# Shaping a minibinder against a DUF3224 protein

A phenylalanine offers its flat, oily ring from one of the strands of our target, a bacterial DUF3224 domain-containing protein. The same site presents a tyrosine, methionines, threonines and arginines. What should a binder lay across such a mixed surface?

Target sequence: MDLSHPDGTGTVTITGVTIDEAGITYNFEGPIEGYGTAYITQYWRPVDAEKSRGTMEGEARILFDDGTLAASPLRGTFRRDGTSAKLYFTDSVSNGDMNFVSWDVDFIGKNVTVKYFSLNS

Starting minibinder, 93 residues: HRRRRRDRRRRRRRRSRSSTRSRRRRARRIIRKLIKIVPIFLKEFNDDDVDEEVLELVIDMAENVLRAMGINPDEFRRFIDRLIDLLRRRKHD

Co-folded model of the target and the binder:
């Protein structure tokens, strides 16, 4: 898989952070090329003492301009590096698409660069 | 009459065989993609102490993708089990 040639890209923004003892819930929203506007909730659960890496589970809803709604569970990993994070995960969209997804998170700017790679095309 | 019946059965059999071969080719392509992404996930935990919870998540994720596509995950599972065994032997050696 060539990670320098995604099948599509997007930009989402951090819209909420809820912290609990076991992990952090993040909310995101924004446009994804080839899809509509995504609304995403993720729960990040650290596995190390520094809370710098761990698992992610989440849900996405994609609202298209015509009002059609797609849904996907998200499952993957996160790794923090200073004010950034890297995520890798898969989605399984209700429209039948399956993707491997790569995120670059900028916590200061509250921006995420999304790249996705089709698994079933 | 019988000639037409035989022709319809033959067409159905060829479509069935073609569909099965196409599904197997698609399944191999998808399994190859999943085999390539597993190391990417595991690199995020590239130390000697891969957390079992992370590993289980990665395996579950890949098997769920296969099941959602109607692909039997047994071949993928056997590959992953062998990889886990090799990783565990390195930790104990």
């Amino acid at each position: 898989m060539d990670l320098s040639h995604p099948d599509g890209t997007g930009t989402v923004t951090i819209t909420g952070v809820t912290i609990d003892e076991a992990g952090i819930t993040y909310n995101f929203e924004g446009p994804i090329e080839g899809y509509g506007t995504a609304y995403i909730t993720q729960y990040w659960r650290p596995v190390d003492a520094e809370k710098s890496r761990g698992t992610m589970e989440g849900e996405a809803r994609i609202l298209f301009d015509d009002g059609t709604l797609a849904a996907s569970p998200l499952r993957g990993t996160f790794r923090r590096d200073g004010t950034s994070a890297k995520l890798y995960f898969t989605d399984s969209v209700s429209n039948g698409d399956m993707n491997f997804v790569s995120w670059d998170v900028d916590f200061i700017g509250k921006n995420v660069t999304v790249k996705y790679f089709s698994l079933n095309s | 009459h019988r000639r037409r019946r035989r022709d319809r059965r033959r067409r159905r059999r060829r479509r069935s065989r073609s569909s099965t071969r196409s599904r197997r080719r698609r399944a191999r392509r998808i399994i190859r993609k999943l085999i390539k992404i597993v190391p990417i996930f595991l690199k995020e935990f590239n130390d000697d102490d891969v957390d079992e919870e992370v590993l289980e998540l990665v395996i579950d994720m890949a098997e769920n993708v296969l099941r959602a596509m109607g692909i039997n995950p047994d071949e993928f599972r056997r590959f992953i089990d062998r990889l886990i065994d090799l990783l565990r032997r390195r930790k104990h050696d």

The binder meets the site with helix 1, helix 2 and the loop between them. Every structure and binding effect here is computed, not measured. We compare each mutant with the reference, meaning the best design so far, on which its swaps are made.

## 1. K36R/I37L/F41E

In helix 1, binder K36 grazes target M1, I37 rests on target M1 and F100, and F41 covers target T77, Y88, F89 and F100. If K36R/I37L/F41E were made, would binding suffer?

Prediction: No, binding would actually improve, and this mutant becomes the reference. The pose shifts: R36 has no steady contact, L37 keeps F100, and E41 hydrogen-bonds to Y88. Binder I30, L34 and L57 gain target L119, F100 and T77 respectively, while binder I40 loses its packing. The new seating may explain the gain, but no single swap can claim it.

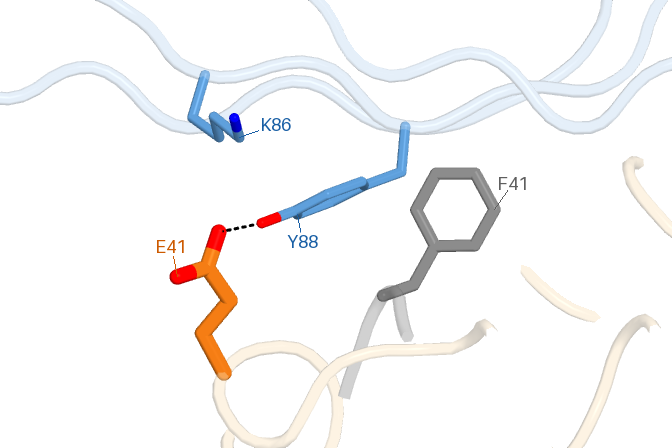
F41E near target K86 and Y88, with the old binder laid onto the new pose, the old side chain gray, the new one orange and target residues blue. Each close-up shows one of several predicted models, with close polar atoms joined by dashes; a bond that most other predictions lack is treated as absent in the text.

## 2. L37G

Binder L37 now lies against the ring of target F100. Does L37G leave binding intact?

Prediction: No, it severely impairs modelled binding, and no reliable pose emerges. Glycine has no side chain to cover the ring and tends to loosen helices, so both effects may contribute.

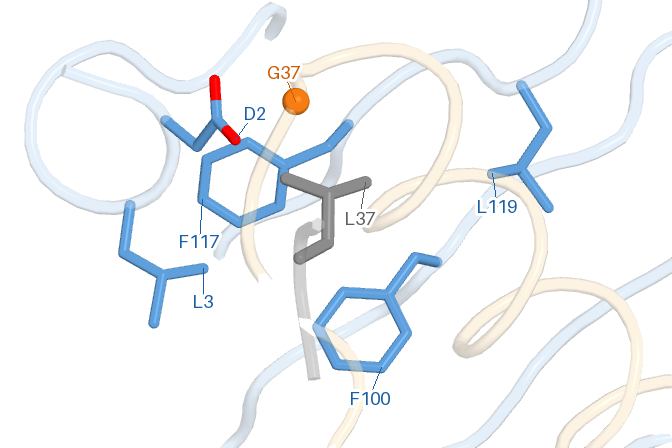
L37G laid onto the earlier pose, near target L3, F100, F117 and L119.

## 3. D47I

In the binder's loop, D47 only brushes target R53. What's D47I likely to do to binding?

Prediction: Likely diminish it. I47 finds no lasting partner, so the contacts explain little. Aspartate may offer a loose attraction to the arginine, or simply suit the loop better.

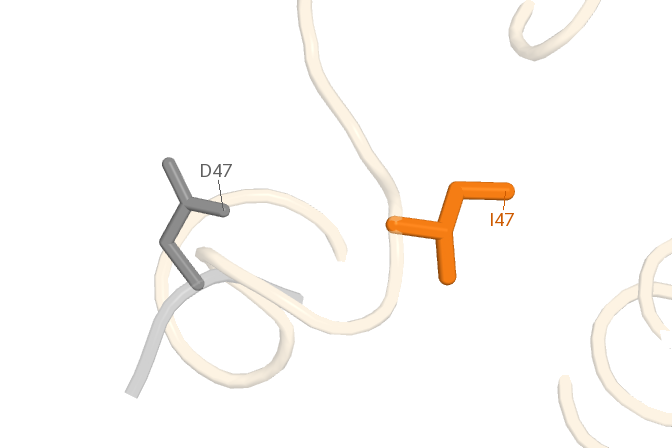
D47I, with the old binder laid onto the new pose and no target residue close enough to draw.

## 4. E44M/N64Q/R67K

Binder E44, in helix 1, forms a salt bridge with target R79. In helix 2, N64 hydrogen-bonds to target P73 and T90, and R67 sits near the like charge of target R75. If E44M/N64Q/R67K were made, would binding suffer?

Prediction: Yes, it would be expected to suffer. M44 trades the salt bridge for packing on target F78, R79, K86 and Y88 and a backbone hydrogen bond to R79. Q64 still touches R75 but loses the hydrogen bonds, and K67 makes no steady contact. The lost polar interactions plausibly outweigh the added packing.

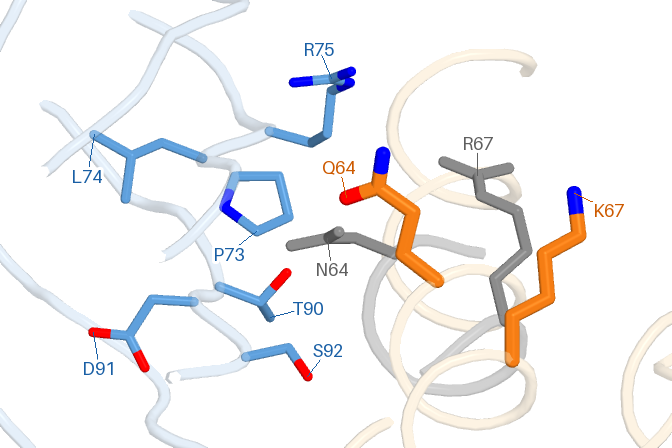
N64Q/R67K beside target P73, R75, T90 and S92.

## 5. L34A/L37V/E41L

Along helix 1, binder L34 touches target T90 and F100, L37 shares F100, and E41 hydrogen-bonds to target Y88. Does L34A/L37V/E41L leave binding intact?

Prediction: No, computed binding falls sharply, with no dependable pose. Shortening both leucines probably uncovers F100, and leucine at 41 cannot make the side-chain hydrogen bond. We cannot separate these costs.

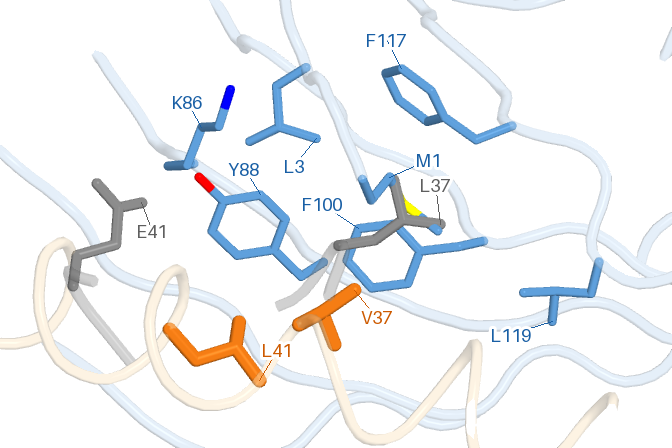
L37V/E41L with target residues including Y88, F100 and L119.

## 6. L37I/M61E/N64L

Binder L37 contacts target F100. In helix 2, M61 lies over target G76, F89 and T90, while N64 hydrogen-bonds to target P73 and T90. What's L37I/M61E/N64L likely to do to binding?

Prediction: Likely diminish it greatly. The binder cannot be placed with confidence. Isoleucine at 37 is compatible with the starting pose, so suspicion falls on putting a charge in methionine's packed position and removing asparagine's amide, though neither is isolated here.

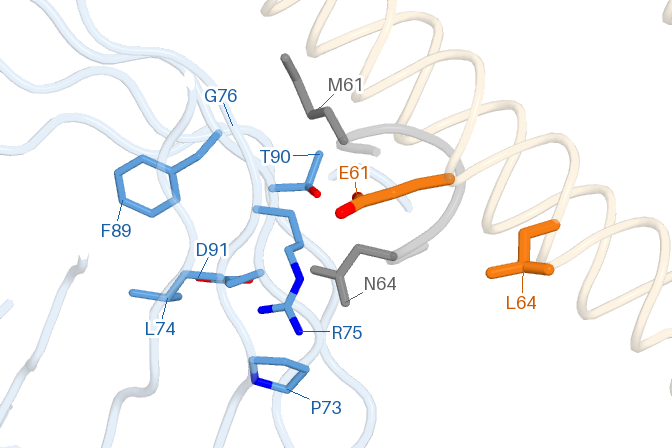
M61E/N64L laid onto the earlier pose, near target P73, G76, F89 and T90.

## 7. K33S

Binder K33 reaches from helix 1 to hydrogen-bond with the backbone of target S118 and lean on L119 next to it. If K33S were made, would binding suffer?

Prediction: Yes, it would be expected to suffer badly, and no convincing pose remains. Lysine supplies a long hydrocarbon stem with a hydrogen-bonding tip, and serine is probably too short for either job.

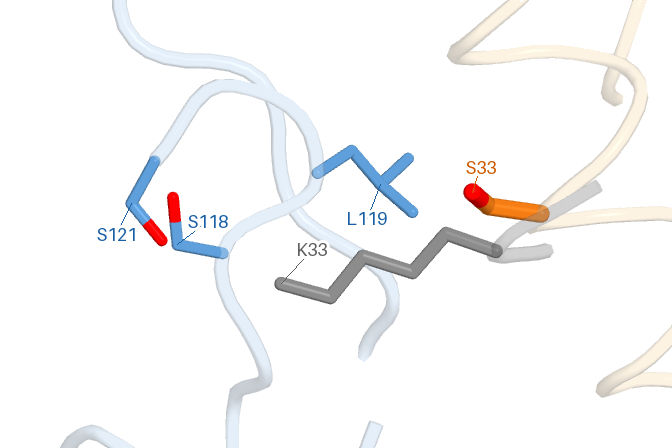
K33S beside target S118, L119 and S121.

## 8. I30V

A helical turn earlier, binder I30 also rests on target L119. Does I30V leave binding intact?

Prediction: Yes, and it improves modelled binding, so V30 joins the reference. Valine keeps the L119 contact with one carbon fewer. The smaller side chain may fit more comfortably, but the contacts do not reveal why.

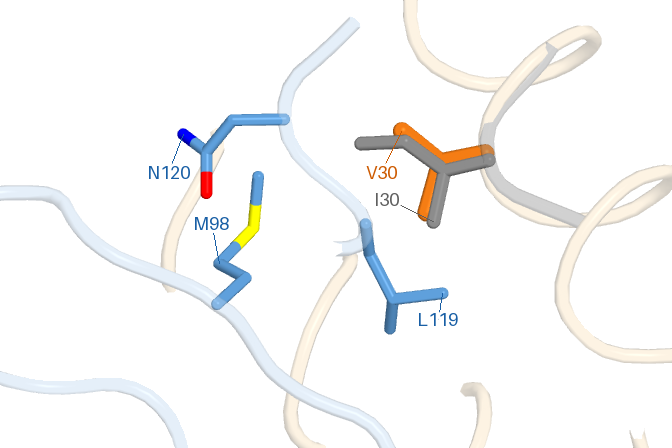
I30V near target M98, L119 and N120.

## 9. V38F/E53L/M61S

Binder V38, in helix 1, skims target F100. In helix 2, binder E53 touches target V47 and pairs with target R53, and M61 covers target G76, F89 and T90. What's V38F/E53L/M61S likely to do to binding?

Prediction: Likely diminish it drastically. With no trustworthy pose, we can only propose causes: crowding at 38, a lost salt bridge at 53, or a hollow left at 61.

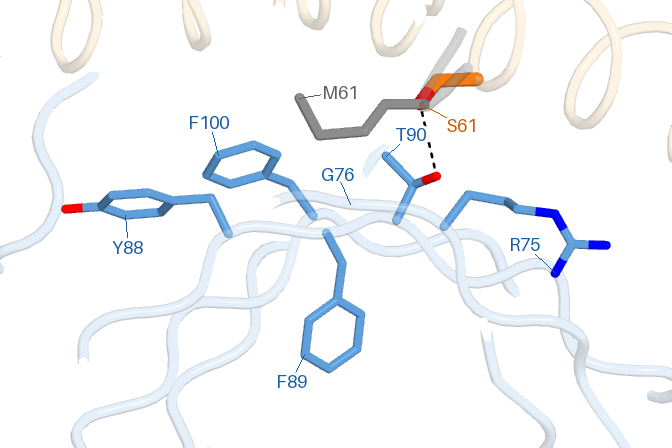
M61S with target G76, F89, T90 and F100.

## 10. N64D

Binder N64 hydrogen-bonds to the backbone of target P73 and T90 and to the side chains of T90 and S92, while lying against target R75. If N64D were made, would binding suffer?

Prediction: Yes, computed binding would suffer heavily, leaving no reliable pose. Aspartate has nearly the same shape, and R75 might seem to welcome its charge. But it lacks the amide's ability to donate hydrogen bonds, which the target's backbone carbonyls probably require.

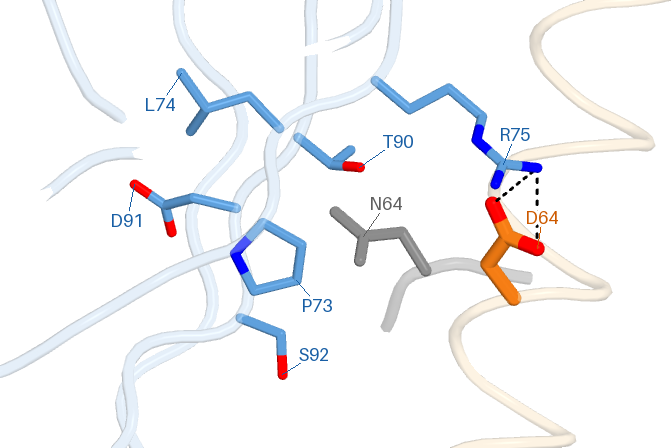
N64D among target P73, R75, T90, D91 and S92.

## 11. V65L

Next along helix 2, binder V65 sits against target T90 and M98. Does V65L leave binding intact?

Prediction: No, it impairs modelled binding. L65 keeps M98 but loses T90. Binder L34 also leaves T90, M61 loses its backbone hydrogen bond to it, and N64 loses its bond to target P73. The longer side chain seems to nudge its neighbours out of place.

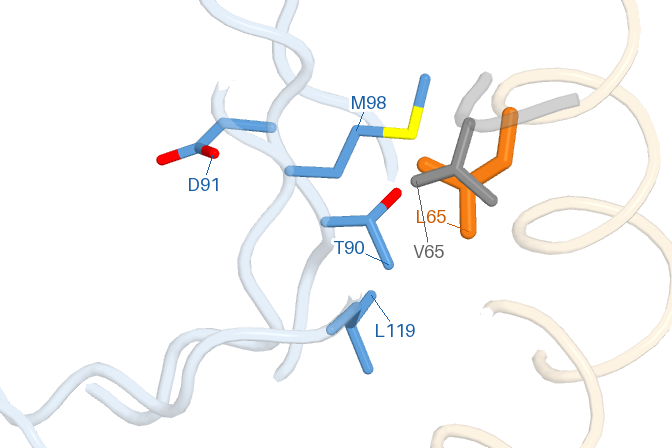
V65L near target T90, D91, M98 and L119.

## 12. R13F/L37Y/N46P

Binder L37 touches target F100 and F117, while R13 in helix 1 and N46 in the loop have no steady partners. What's R13F/L37Y/N46P likely to do to binding?

Prediction: Likely diminish it. Y37 keeps those contacts and adds target M1, L3 and L119, while F13 and P46 stay unengaged. The contacts do not explain the decline. Tyrosine may be too bulky, or proline may strain the loop.

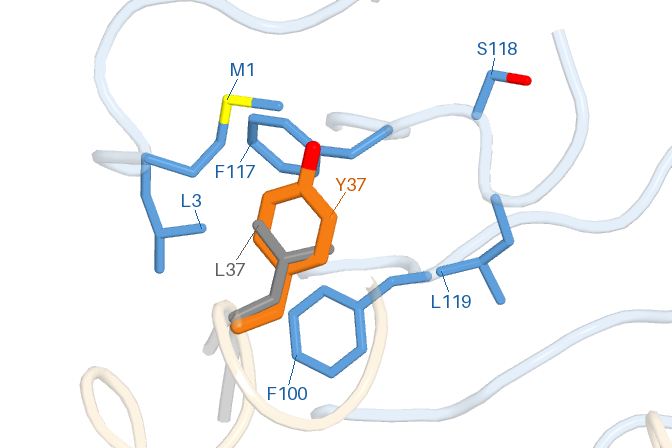
L37Y among target M1, L3, F100, F117 and L119.

## 13. L57F

Binder L57, in helix 2, lies across target T55 and T77. If L57F were made, would binding suffer?

Prediction: No, it would be expected to improve, and F57 enters the reference. The ring keeps both threonines and reaches target G54, although binder E41 loses its packing on target Y88. Glycine leaves the strand surface open, and a broader side chain may cover it better.

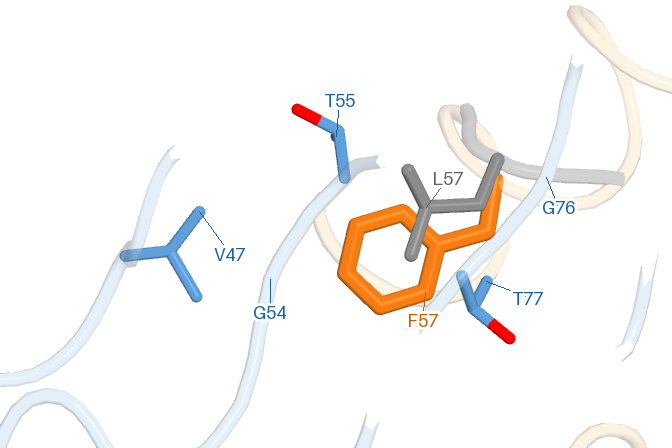
L57F beside target G54, T55 and T77.

## 14. K33H/E41W/F57W

Binder K33 hydrogen-bonds to target S118 and S121, E41 bonds to target Y88, and F57 covers target G54, T55 and T77. Does K33H/E41W/F57W leave binding intact?

Prediction: No, it greatly impairs computed binding. H33 bonds to the backbone of target L119 instead, W41 lies on target Y88 and F100 without the hydrogen bond, and W57 exchanges G54 for target V47. Binder L34 loses F100, and L37 loses target F117. Together, the new rings may unseat helix 1.

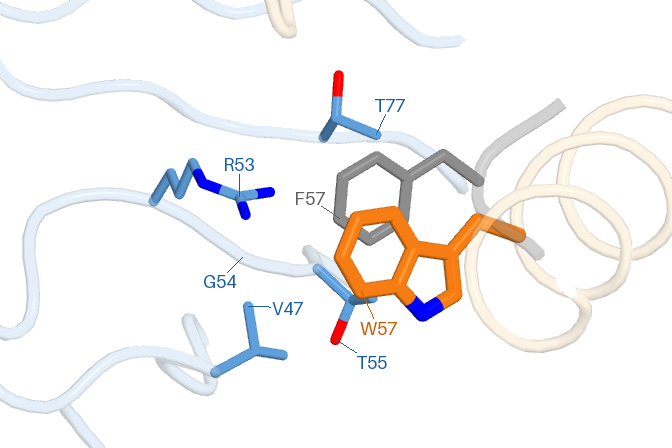
F57W with target V47, G54, T55 and T77.

## 15. R13F/V54I/F57M

Neither binder R13 nor V54, in helix 2, steadily touches the target, while F57 rests on target G54, T55 and T77. What's R13F/V54I/F57M likely to do to binding?

Prediction: Likely enhance it, and all three swaps pass into the reference. I54 takes up G54 and T77, while M57 stretches over target T55, R75, G76 and T77. Binder E41 also gains a hydrogen bond to T77. Sharing this surface between two side chains may work better than using one ring. F13 remains out of contact, and no swap's contribution is isolated.

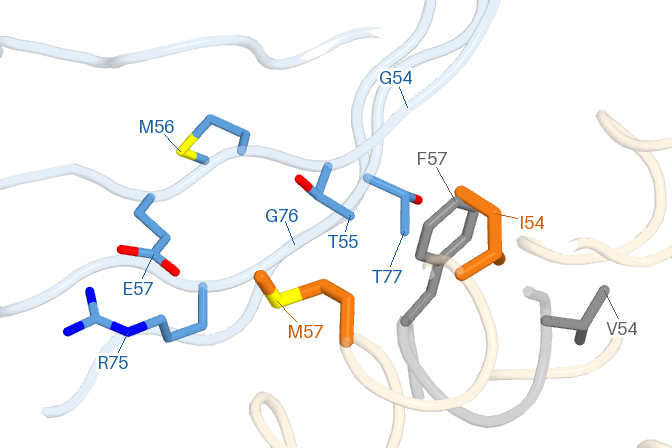
V54I/F57M near target G54, T55, R75, G76 and T77.

## 16. E53R

Binder E53 now rests against target V47. If E53R were made, would binding suffer?

Prediction: Yes, modelled binding would suffer. The arginine keeps V47 and even hydrogen-bonds to its backbone, so direct contacts do not account for the loss. Reversing the charge may be costly in the neighbourhood of the target's own R53.

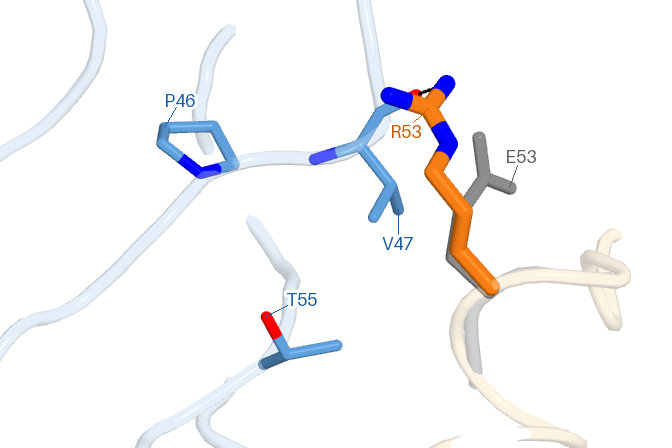
E53R beside target P46, V47 and T55.

## 17. R21A/E53R/I59V

Binder E53 touches target V47, whereas R21 in helix 1 and I59 in helix 2 make no lasting target contact. Does R21A/E53R/I59V leave binding intact?

Prediction: No, it impairs computed binding. The new arginine again bonds to the V47 backbone, A21 and V59 stay unengaged, and binder D51 loses its salt bridge with target R53. Since E53R is unfavorable alone, it is the likeliest cause.

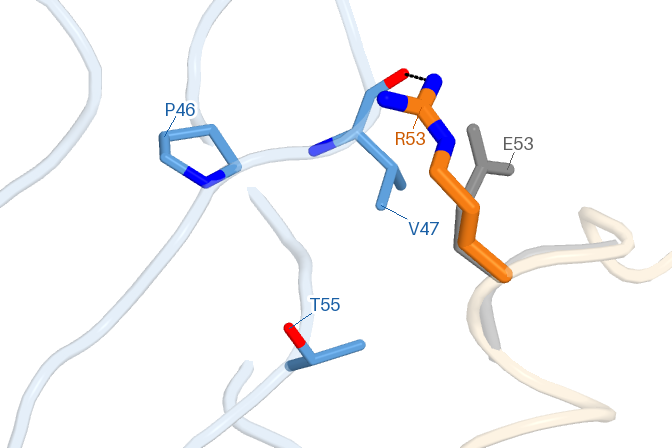
E53R in this mutant, with target P46, V47 and T55.

## 18. R12V

Binder R12, early in helix 1, has no steady partner on the target. What's R12V likely to do to binding?

Prediction: Likely nothing, and the reference stays as it is. V12 is equally unengaged, presumably because this position lies away from the interface.

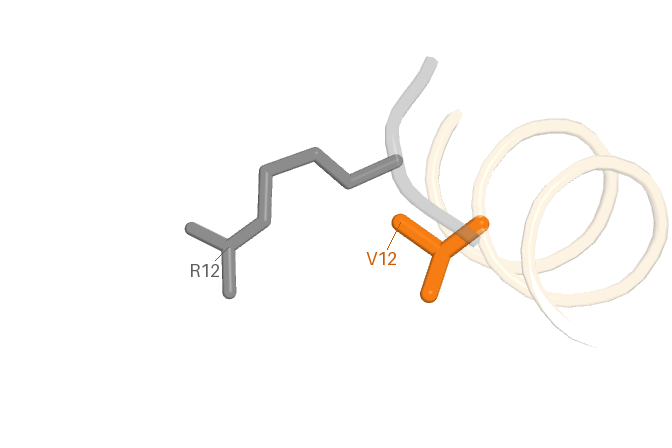
R12V, with the old binder laid onto the new pose and no target residue near enough to draw.

## What does this target want?

The best design overall is mutant 15, which carries R13F/I30V/K36R/I37L/F41E/V54I/L57M relative to the start. It is predicted to bind far better than the starting design, with a confidently modelled interface.

Final sequence: HRRRRRDRRRRRFRRSRSSTRSRRRRARRVIRKLIRLVPIELKEFNDDDVDEEILEMVIDMAENVLRAMGINPDEFRRFIDRLIDLLRRRKHD

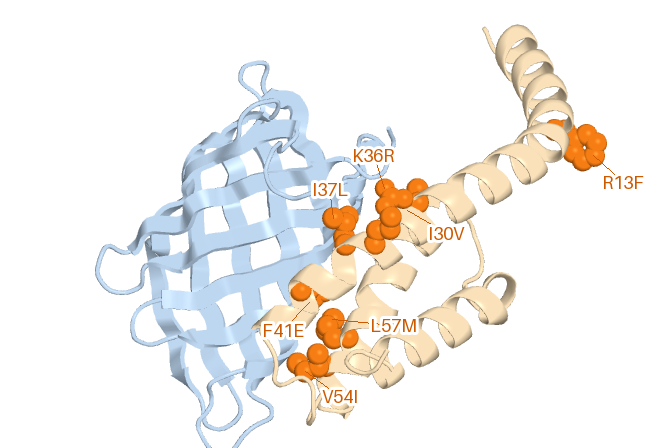
The whole final complex, with the target pale blue, the binder pale orange and side chains that differ from the start as orange spheres.

On binder helix 1, the predictions favor moderately sized aliphatic side chains: valine at 30 against target L119, and leucines at 34 and 37 over target F100. They also favor a long lysine at 33 to reach the backbone of the target's tail. Glutamate at 41 offers a hydrogen bond to target T77 or Y88, though it is never tested alone.

On helix 2, they favor isoleucine at 54 with methionines at 57 and 61, covering the strand surface around target G54, G76 and their neighbouring threonines, although this evidence comes from combined swaps. The preferences for asparagine's amide at 64 and a compact valine at 65, both beside target T90, rest on single swaps.

The predictions argue against stripping the side chain at binder 33 or 37, replacing the amide at 64, enlarging 65, or exchanging the acids at 47 and 53 for isoleucine and arginine respectively. Added bulk appears worthwhile only where it preserves the packing around target F100 and the hydrogen bonds around target T90.